# A nanobody against the resolvase RusA

## The starting design and how it sits

The target is the crossover junction endodeoxyribonuclease RusA from Naesvirus, and the binder is a nanobody. All structures and binding effects described here are computed, and none has been measured.

Target sequence: MLENLNTRTLRLPFPPSLNRAYRAAAGRVLLSKPARQYAVAVRNALPPGRPERIEGRLFVAIELWPPAKLANKAWDVANREKLICDALTKAGFWRDDSQIDSISIMRWPYAETSPLGAARVTVTILSA

Starting nanobody: QVQLQESGGGLVQAGGSLRLSCKASGIIVRFNLMTWYRQAPGKERELVALIPIAGTTVTVDSVKGRFTISRDNVQNTVYLEMNNLKPEDTAVYYCNAYDPEYERDYWGQGTQVTVSS

Predicted complex (target, then binder):
């Protein structure tokens, strides 16, 4: 039996929408409070003592479960991807977003086991 | 208790085509990624193609435009269509299913593909 060589999974909180990730102040574009809080939550979701900086060309799959407040409402899948990837880059999970050759993102129906929503990020190294 | 069974390998002349199949004993949508790998003698195993539950499939540069991965969720089967085969494609091809809940890979036993010049 061959061992798992290239694939990892992270469980993250449901991200805020990209439409609310930035604000303008004093002629600058800044991260909003929800976006800053999300970046902290992502860093805290990484295993302690694992300073993983994944190298190589990457495939990234993102799965989203909406929180209860969005369970029966329209919401955009694509508006969630950028903040997740930015937070992972800032946390040092990989070197840079430019490593990502391909990304898929999908949503699941609301799950009563996750009333605040969830994100699951699976990363596969395509090549070194 | 998931089992993967590859088939469709064999001997083919350069420029030929083969279609590999990977049949799973369980429901493949449980696995968020299905992947084909290959290993040539004396070389490390390398990723060839992957297919997520949703979104774009990926093939690596070495098989650019020649290989296509696809899936049939009703039959719980993943395919690798290989066209314009070259001698350097000679390898044992392995199917992989990834279970993100337990971070566990499942592997088939592999199927040999041999491309003669």
């Amino acid at each position: 039996m061959l061992e798992n060589l290239n694939t990892r999974t992270l469980r993250l909180p449901f991200p805020p929408s990209l439409n609310r990730a930035y604000r303008a102040a004093a002629g600058r574009v800044l991260l909003s409070k929800p976006a800053r809080q999300y970046a902290v939550a992502v860093r805290n979701a990484l295993p302690p003592g694992r300073p993983e900086r994944i190298e190589g060309r990457l495939f990234v799959a993102i799965e989203l479960w909406p929180p209860a407040k969005l369970a029966n409402k329209a919401w955009d899948v694509a508006n969630r991807e950028k903040l997740i990837c930015d937070a992972l880059t800032k946390a040092g999970f990989w070197r840079d977003d430019s490593q990502i050759d391909s990304i898929s993102i999908m949503r699941w129906p609301y799950a009563e086991t996750s009333p605040l929503g969830a994100a699951r990020v699976t990363v596969t190294i395509l090549s070194a | 208790q998931v089992q993967l069974q590859e088939s469709g390998g064999g001997l083919v002349q350069a420029g030929g085509s083969l279609r590999l199949s990977c049949k799973a004993s369980g429901i493949i949508v449980r696995f968020n990624l299905m992947t084909w790998y290959r290993q040539a003698p004396g070389k490390e195993r390398e990723l060839v193609a992957l297919i997520p539950i949703a979104g774009t499939t990926v093939t690596v540069d070495s098989v650019k435009g020649r290989f296509t991965i696809s899936r049939d969720n009703v039959q719980n089967t993943v395919y690798l269509e290989m066209n314009n085969l070259k001698p350097e494609d000679t390898a044992v091809y392995y199917c992989n299913a990834y279970d993100p809940e337990y971070e566990r890979d499942y592997w088939g036993q592999g199927t040999q593909v041999t491309v003669s010049s």

Residues are numbered sequentially along each chain, with no antibody numbering scheme.

The nanobody lies mostly across the target's β-strands. Its CDR2 loop covers a largely hydrophobic surface that includes Phe59, Met106, Trp108 and Leu126. CDR3 meets the target's Thr7, Thr9, Arg11 and Arg120 and reaches the helical Asn4. In CDR1, Asn32 hydrogen-bonds to the target's Glu63 and Thr122, while framework residues touch the target's Leu2, Glu3 and Leu126.

Each step applies mutations to the baseline, the best nanobody so far.

## CDR3 and the tip of CDR2

Should I expect Glu101Arg with Asp105Gln to boost binding? No, a large decline is predicted. In the baseline's CDR3, the backbone of Glu101 hydrogen-bonds to the target's Arg11, and Asp105 hydrogen-bonds to the target's Asn4. The variant has no reliable pose, so its contacts cannot explain the drop. Removing two negative charges and adding a positive one near the target's arginines may be unfavorable in this design.

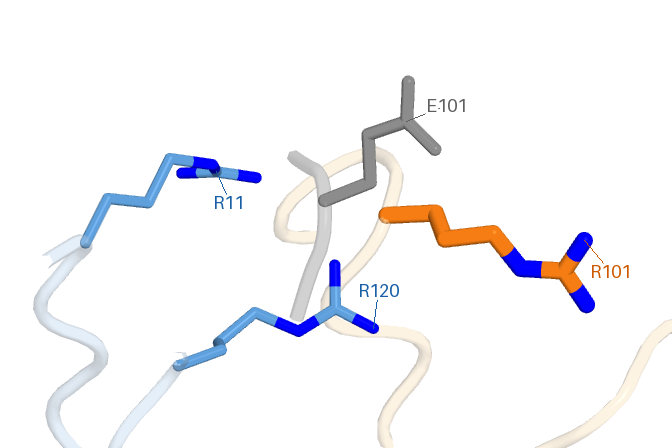
Glu101Arg is shown near Arg11 and Arg120, with the old side chain gray, the new one orange and the target's residues blue. These views use one predicted model apiece and draw its polar contacts as dashes; some don't hold up in repeat predictions, and the text doesn't count them.

What is the net effect of Ile53Lys and Gly55Lys? A large loss in predicted binding, with no dependable pose. In CDR2, Ile53 rests against the target's Met106 and Trp108, while Gly55 only grazes Ser104. Lysine's charge probably suits that greasy patch poorly, and replacing glycine may also strain the loop.

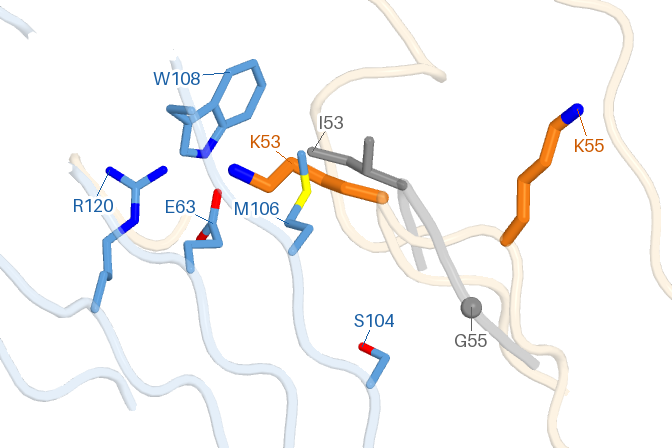
Ile53Lys and Gly55Lys are laid onto the earlier pose, near the target's Ser104, Met106 and Trp108.

I'm deciding whether to order the Tyr98Leu, Pro100Asp, Glu103His variant. Is it predicted to bind better or worse than the baseline? Much worse. Tyr98 lies against the target's Thr7 and Thr122 and hydrogen-bonds to Thr9. Pro100 touches the target's Arg120 and makes a backbone hydrogen bond to Arg11, and Glu103 leans on Thr9. The variant cannot be placed with confidence, perhaps because so much of CDR3's contact surface changes at once.

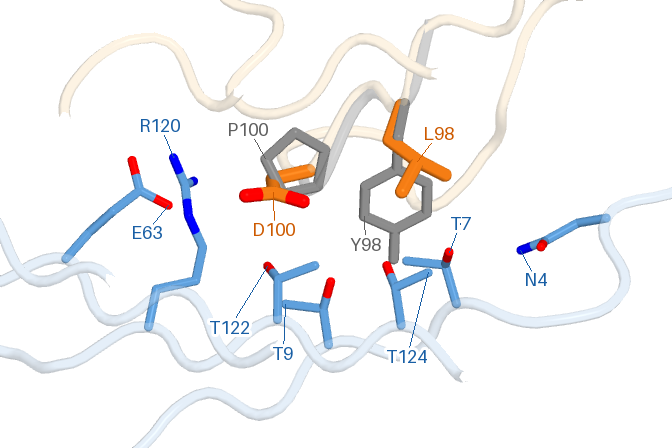
Tyr98Leu and Pro100Asp are laid onto the earlier pose, near the target's Thr7, Thr9, Arg120 and Thr122.

Should I expect Ile53Asp with Ala54His to strengthen binding? No, the prediction is a decline. His54 keeps alanine's contact with the target's Met106 and adds a backbone hydrogen bond to Ser104. Asp53, however, gives up isoleucine's packing on Met106 and Trp108 and finds no lasting partner. The lost hydrophobic contact seems to outweigh the new bond.

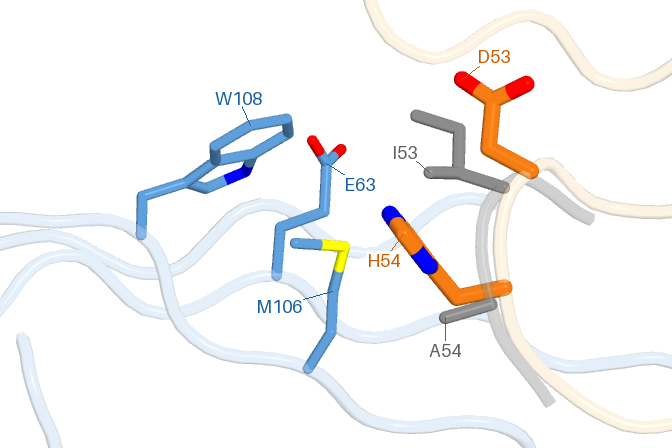
Ile53Asp and Ala54His are shown with the target's Glu63, Met106 and Trp108.

What is the net effect of Tyr98Met and Pro100Arg? A steep computed loss, leaving no trustworthy pose. Methionine lacks the ring and hydroxyl that Tyr98 presents to the target's threonines. Arginine replaces a rigid proline with a flexible, positive side chain beside the target's Arg11 and Arg120. Either could be responsible.

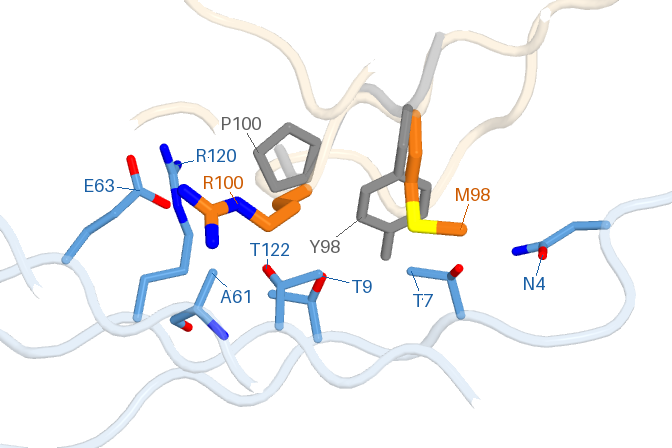
Tyr98Met and Pro100Arg are laid onto the earlier pose, near the target's Thr7, Thr9, Arg120 and Thr122.

Suppose I order the Ile53Leu, Tyr98Val variant. Is it expected to bind better or worse? Far worse, and no convincing pose emerges. Leucine keeps position 53 hydrophobic, whereas valine is much shorter than tyrosine and has no hydroxyl to offer the target's Thr9. Position 98 is the likelier cause, though leucine's different branching could matter too.

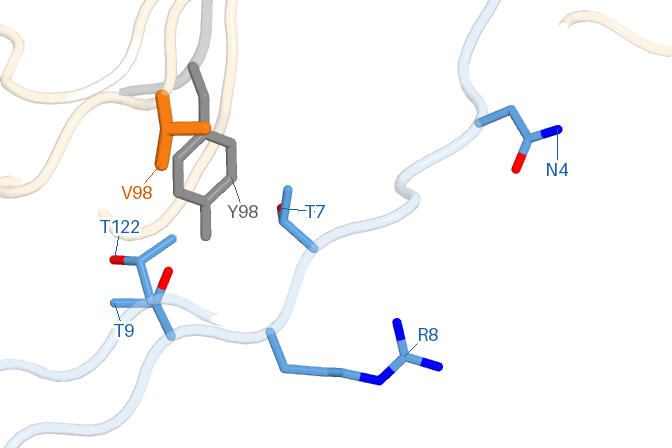
Tyr98Val is shown near the target's Thr7, Thr9 and Thr122.

Should I expect Ile53Phe with Asp105Gln to boost binding? Yes, a boost is predicted, and this variant becomes the baseline. Phe53 packs against the target's Ala61 and Glu63, where isoleucine met Met106 and Trp108. Gln105 still touches the target's Asn4 and now hydrogen-bonds to its backbone. Elsewhere, Tyr98 gains a bond to the backbone of Thr9, while Asn32 loses its bonds to Glu63 and Thr122. The broad ring may cover the sheet better, but the two mutations cannot be credited separately. Asp105Gln, also part of the first step, evidently need not be harmful.

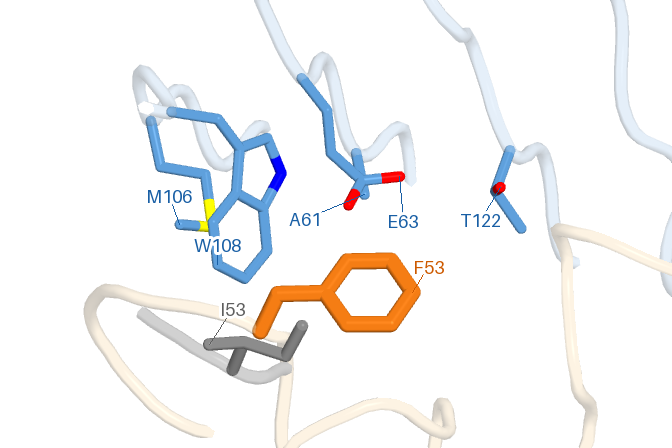
Ile53Phe is shown among the target's Ala61, Glu63, Met106 and Trp108.

## CDR1 and its partner loops

What is the net effect of Arg30Leu and Phe53Tyr? A large predicted loss. Arg30 in CDR1 only brushes the target's Met106 and Trp108, and Leu30 makes no steady contact. Tyr53 leaves the target's Ala61 and Glu63 for Met106. The binder also loses Ala54's contact with Met106, Gln105's bond to the Asn4 backbone and Trp107's contact with Leu2. The added hydroxyl may not fit where phenylalanine sits, displacing the ring and shifting the nanobody.

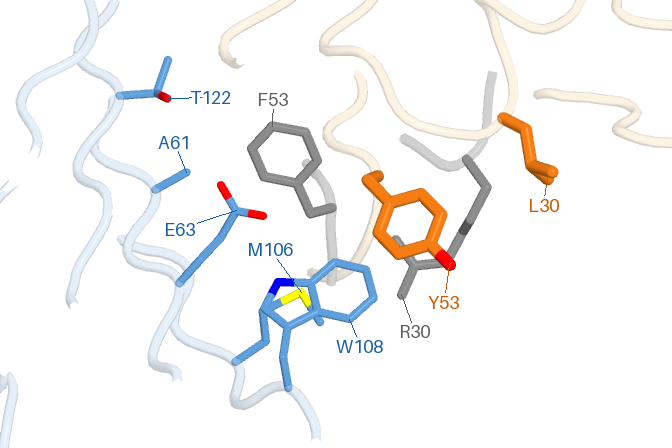
Phe53Tyr and Arg30Leu are shown with the target's Ala61, Glu63, Met106 and Trp108.

If I order the Phe31Met, Leu50Tyr, Phe53His variant, is it likely to bind better or worse? Much worse, by prediction, with no settled pose. Phe31 normally rests on the target's Trp108, Leu50 on Phe59 and Thr124, and Phe53 on Ala61 and Glu63. The mutations remove a ring at 31, add bulk at 50 and bring polarity to 53, so several hydrophobic contacts are probably disturbed together.

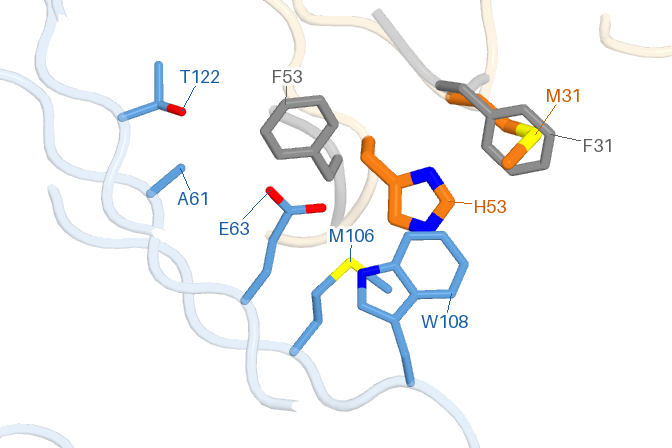
Phe53His and Phe31Met are laid onto the earlier pose, near the target's Ala61, Glu63 and Trp108.

Should I expect Arg30Trp with Gln105Ile to improve binding? No, expect a sharp decline in the model. Despite its size, Trp30 finds no stable contact where arginine skimmed the target's Met106 and Trp108. Ile105 loses both the packing and the hydrogen bond that glutamine makes with the target's Asn4. This polar spot appears to need a side chain that can hydrogen-bond, although Trp30 may share the blame.

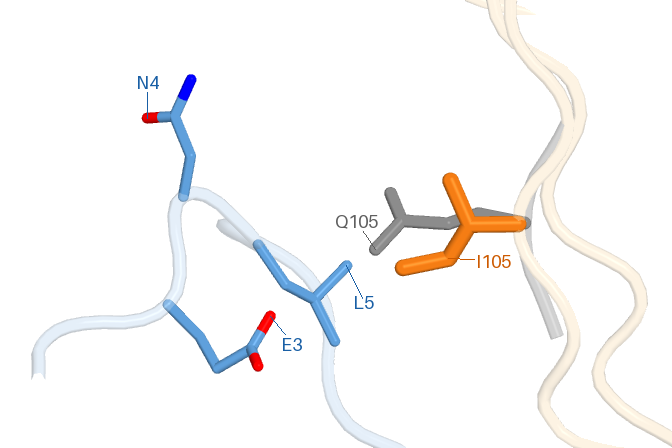
Gln105Ile is shown beside the target's Glu3, Asn4 and Leu5.

What is the net effect of Phe31Leu and Tyr98Leu? A large loss is computed. Leu31 still touches the target's Trp108. Leu98 keeps only Thr7, losing tyrosine's packing on Thr122 and its hydrogen bonds to the side chain and backbone of Thr9. An added bond from the binder's Gln105 to Asn4 does not compensate. The contacts point mainly to position 98, where hydrophobicity alone seems insufficient.

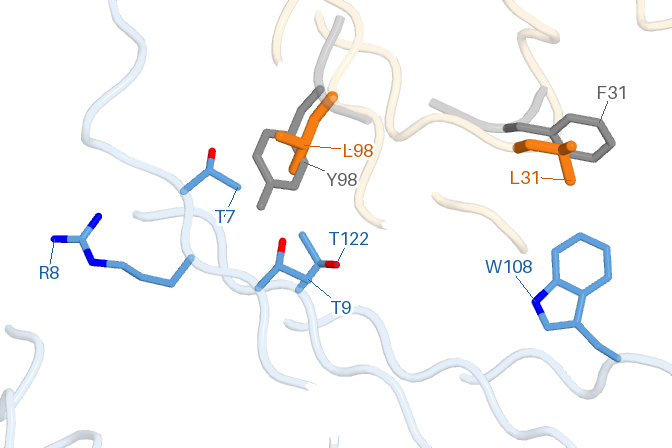
Tyr98Leu and Phe31Leu are shown with the target's Thr7, Thr9, Thr122 and Trp108.

## CDR2 along the sheet, and CDR3 beside it

I'm considering the Ala54Thr, Val58Leu, Tyr98Glu variant. Is it predicted to bind better or worse? Far worse, and its pose is uncertain. Ala54 sits on the target's Met106 with a backbone bond to Ser104, and Val58 meets Phe59 and Leu126. Larger side chains could crowd both spots. Glu98 can accept hydrogen bonds but has no ring, which suggests that polarity alone cannot replace tyrosine either.

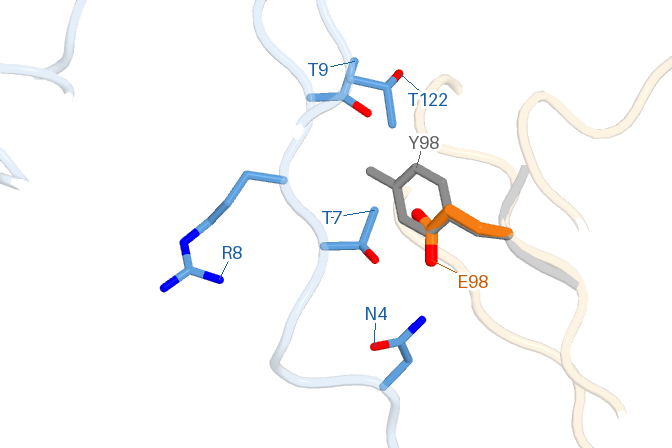
Tyr98Glu is laid onto the earlier pose, near the target's Thr7, Thr9 and Thr122.

Should I expect Phe53Ile with Pro100Tyr to boost binding? No, a large decline is predicted, without a credible pose. Restoring isoleucine removes the ring from the target's Ala61 and Glu63. The starting design docks with Ile53, so suspicion also falls on Tyr100, which may be too bulky beside the target's Arg120 or may loosen the backbone that bonds to Arg11.

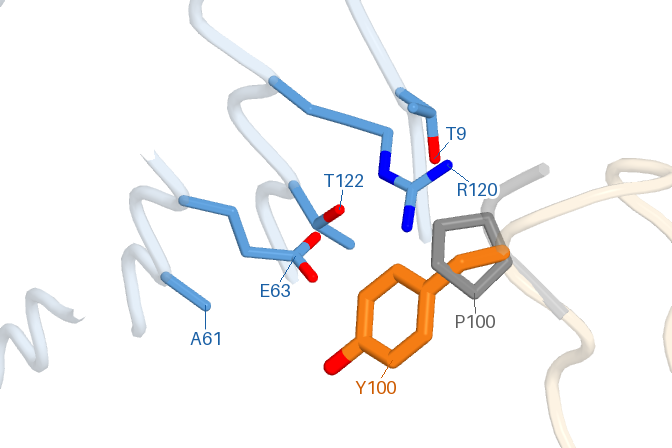
Pro100Tyr is shown near the target's Thr9, Arg120 and Thr122.

What is the net effect of Val29Ile, Pro52Asp and Glu101Arg? A gain in predicted binding, and all three are carried into the baseline. Position 29 has no regular target contact before or after. Asp52 keeps proline's contact with the target's Phe59, adds Ala61, and hydrogen-bonds to Ser104 where proline only packed. The binder's Thr56 now touches Phe59 and Ser104 and bonds to the latter, while Ala54 loses its backbone bond there.

Arg101 preserves the backbone bond to the target's Arg11 but forfeits glutamate's salt bridge with Arg120. The rearrangement around Ser104 is the most plausible source of the gain, though no mutation is isolated. Arg101 and Gln105 now coexist, so their poor showing in the first step seems to depend on the rest of the design.

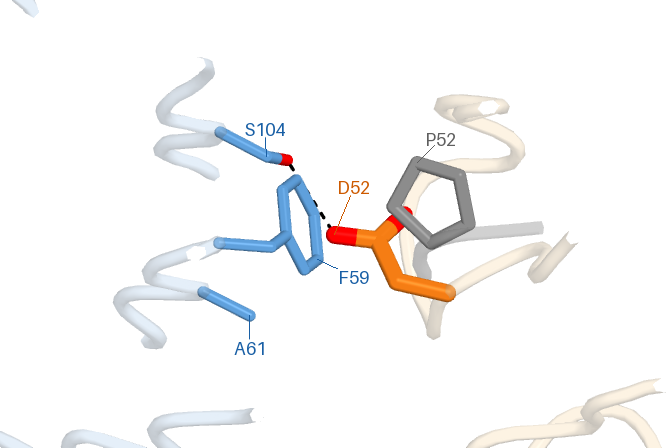
Pro52Asp is shown with the target's Phe59, Ala61 and Ser104.

I'm deciding whether to order the Asn32Phe, Thr56Val, Arg104Lys variant. Is it predicted to bind better or worse? Neither; it is about the same, and the baseline stays. Binder positions 32 and 104 have no consistent target contact in either form. Val56 keeps threonine's packing on the target's Phe59 and Ser104 without the hydrogen bond, suggesting that this bond is dispensable. Glu103 gains a bond to the target's Thr9 backbone, while Tyr98's packing on Thr9, Pro100's bond to Arg11 and a bond from Gln105 to Asn4 disappear. These shifts do not readily explain the unchanged result.

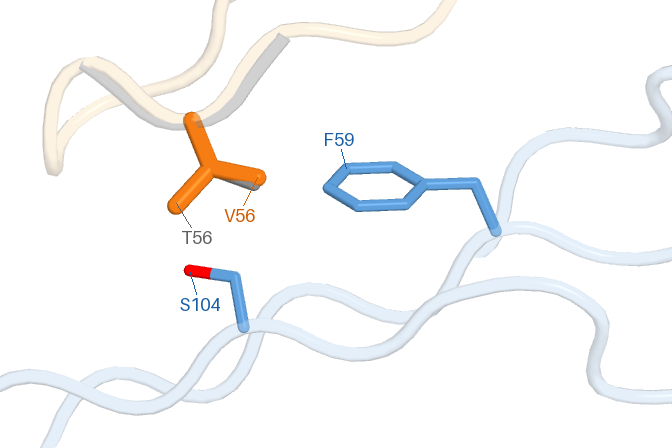
Thr56Val is shown against the target's Phe59 and Ser104.

## The best design

The overall best carries Val29Ile, Pro52Asp, Ile53Phe, Glu101Arg and Asp105Gln. It is predicted to bind far better than the starting design, and its interface is modelled with confidence.

Final nanobody: QVQLQESGGGLVQAGGSLRLSCKASGIIIRFNLMTWYRQAPGKERELVALIDFAGTTVTVDSVKGRFTISRDNVQNTVYLEMNNLKPEDTAVYYCNAYDPRYERQYWGQGTQVTVSS

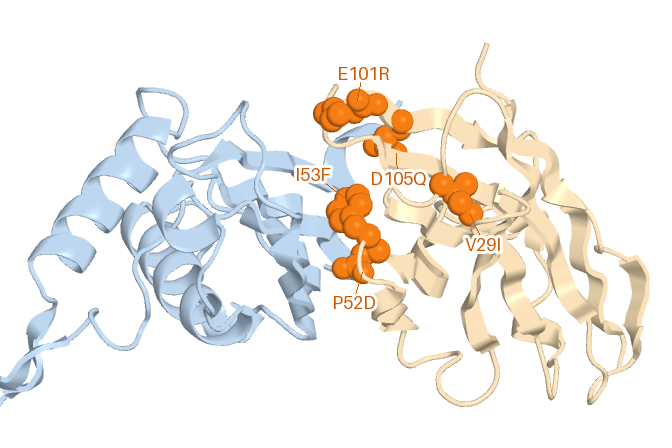
The final complex has the target in pale blue, the binder in pale orange and the side chains that differ from the start as orange spheres.

## What RusA wants from a binder

In CDR3, the predictions favor tyrosine at 98, packing among the target's Thr7, Thr9 and Thr122 and hydrogen-bonding to Thr9. They also favor proline at 100, beside the target's Arg11 and Arg120. Every variant replacing either fares far worse, though always alongside other mutations. Position 101 bonds through its backbone and can accept either charge, depending on context. Position 105 suits a polar side chain such as glutamine facing the target's Asn4.

In CDR2, the predictions favor phenylalanine at 53 over the target's Ala61 and Glu63, and aspartate at 52 bonding to Ser104. Leu50, Ala54, Thr56 and Val58 supply modestly sized packing across the target's Phe59, Met106 and Leu126, while Arg30 and Phe31 in CDR1 meet Trp108.

The computed results argue against charged or polar side chains at 53, loss of the ring and hydroxyl at 98, and hydrophobic replacements at 30 or 105. Binder positions 29, 32 and 104, which lie off the final interface, appear more forgiving.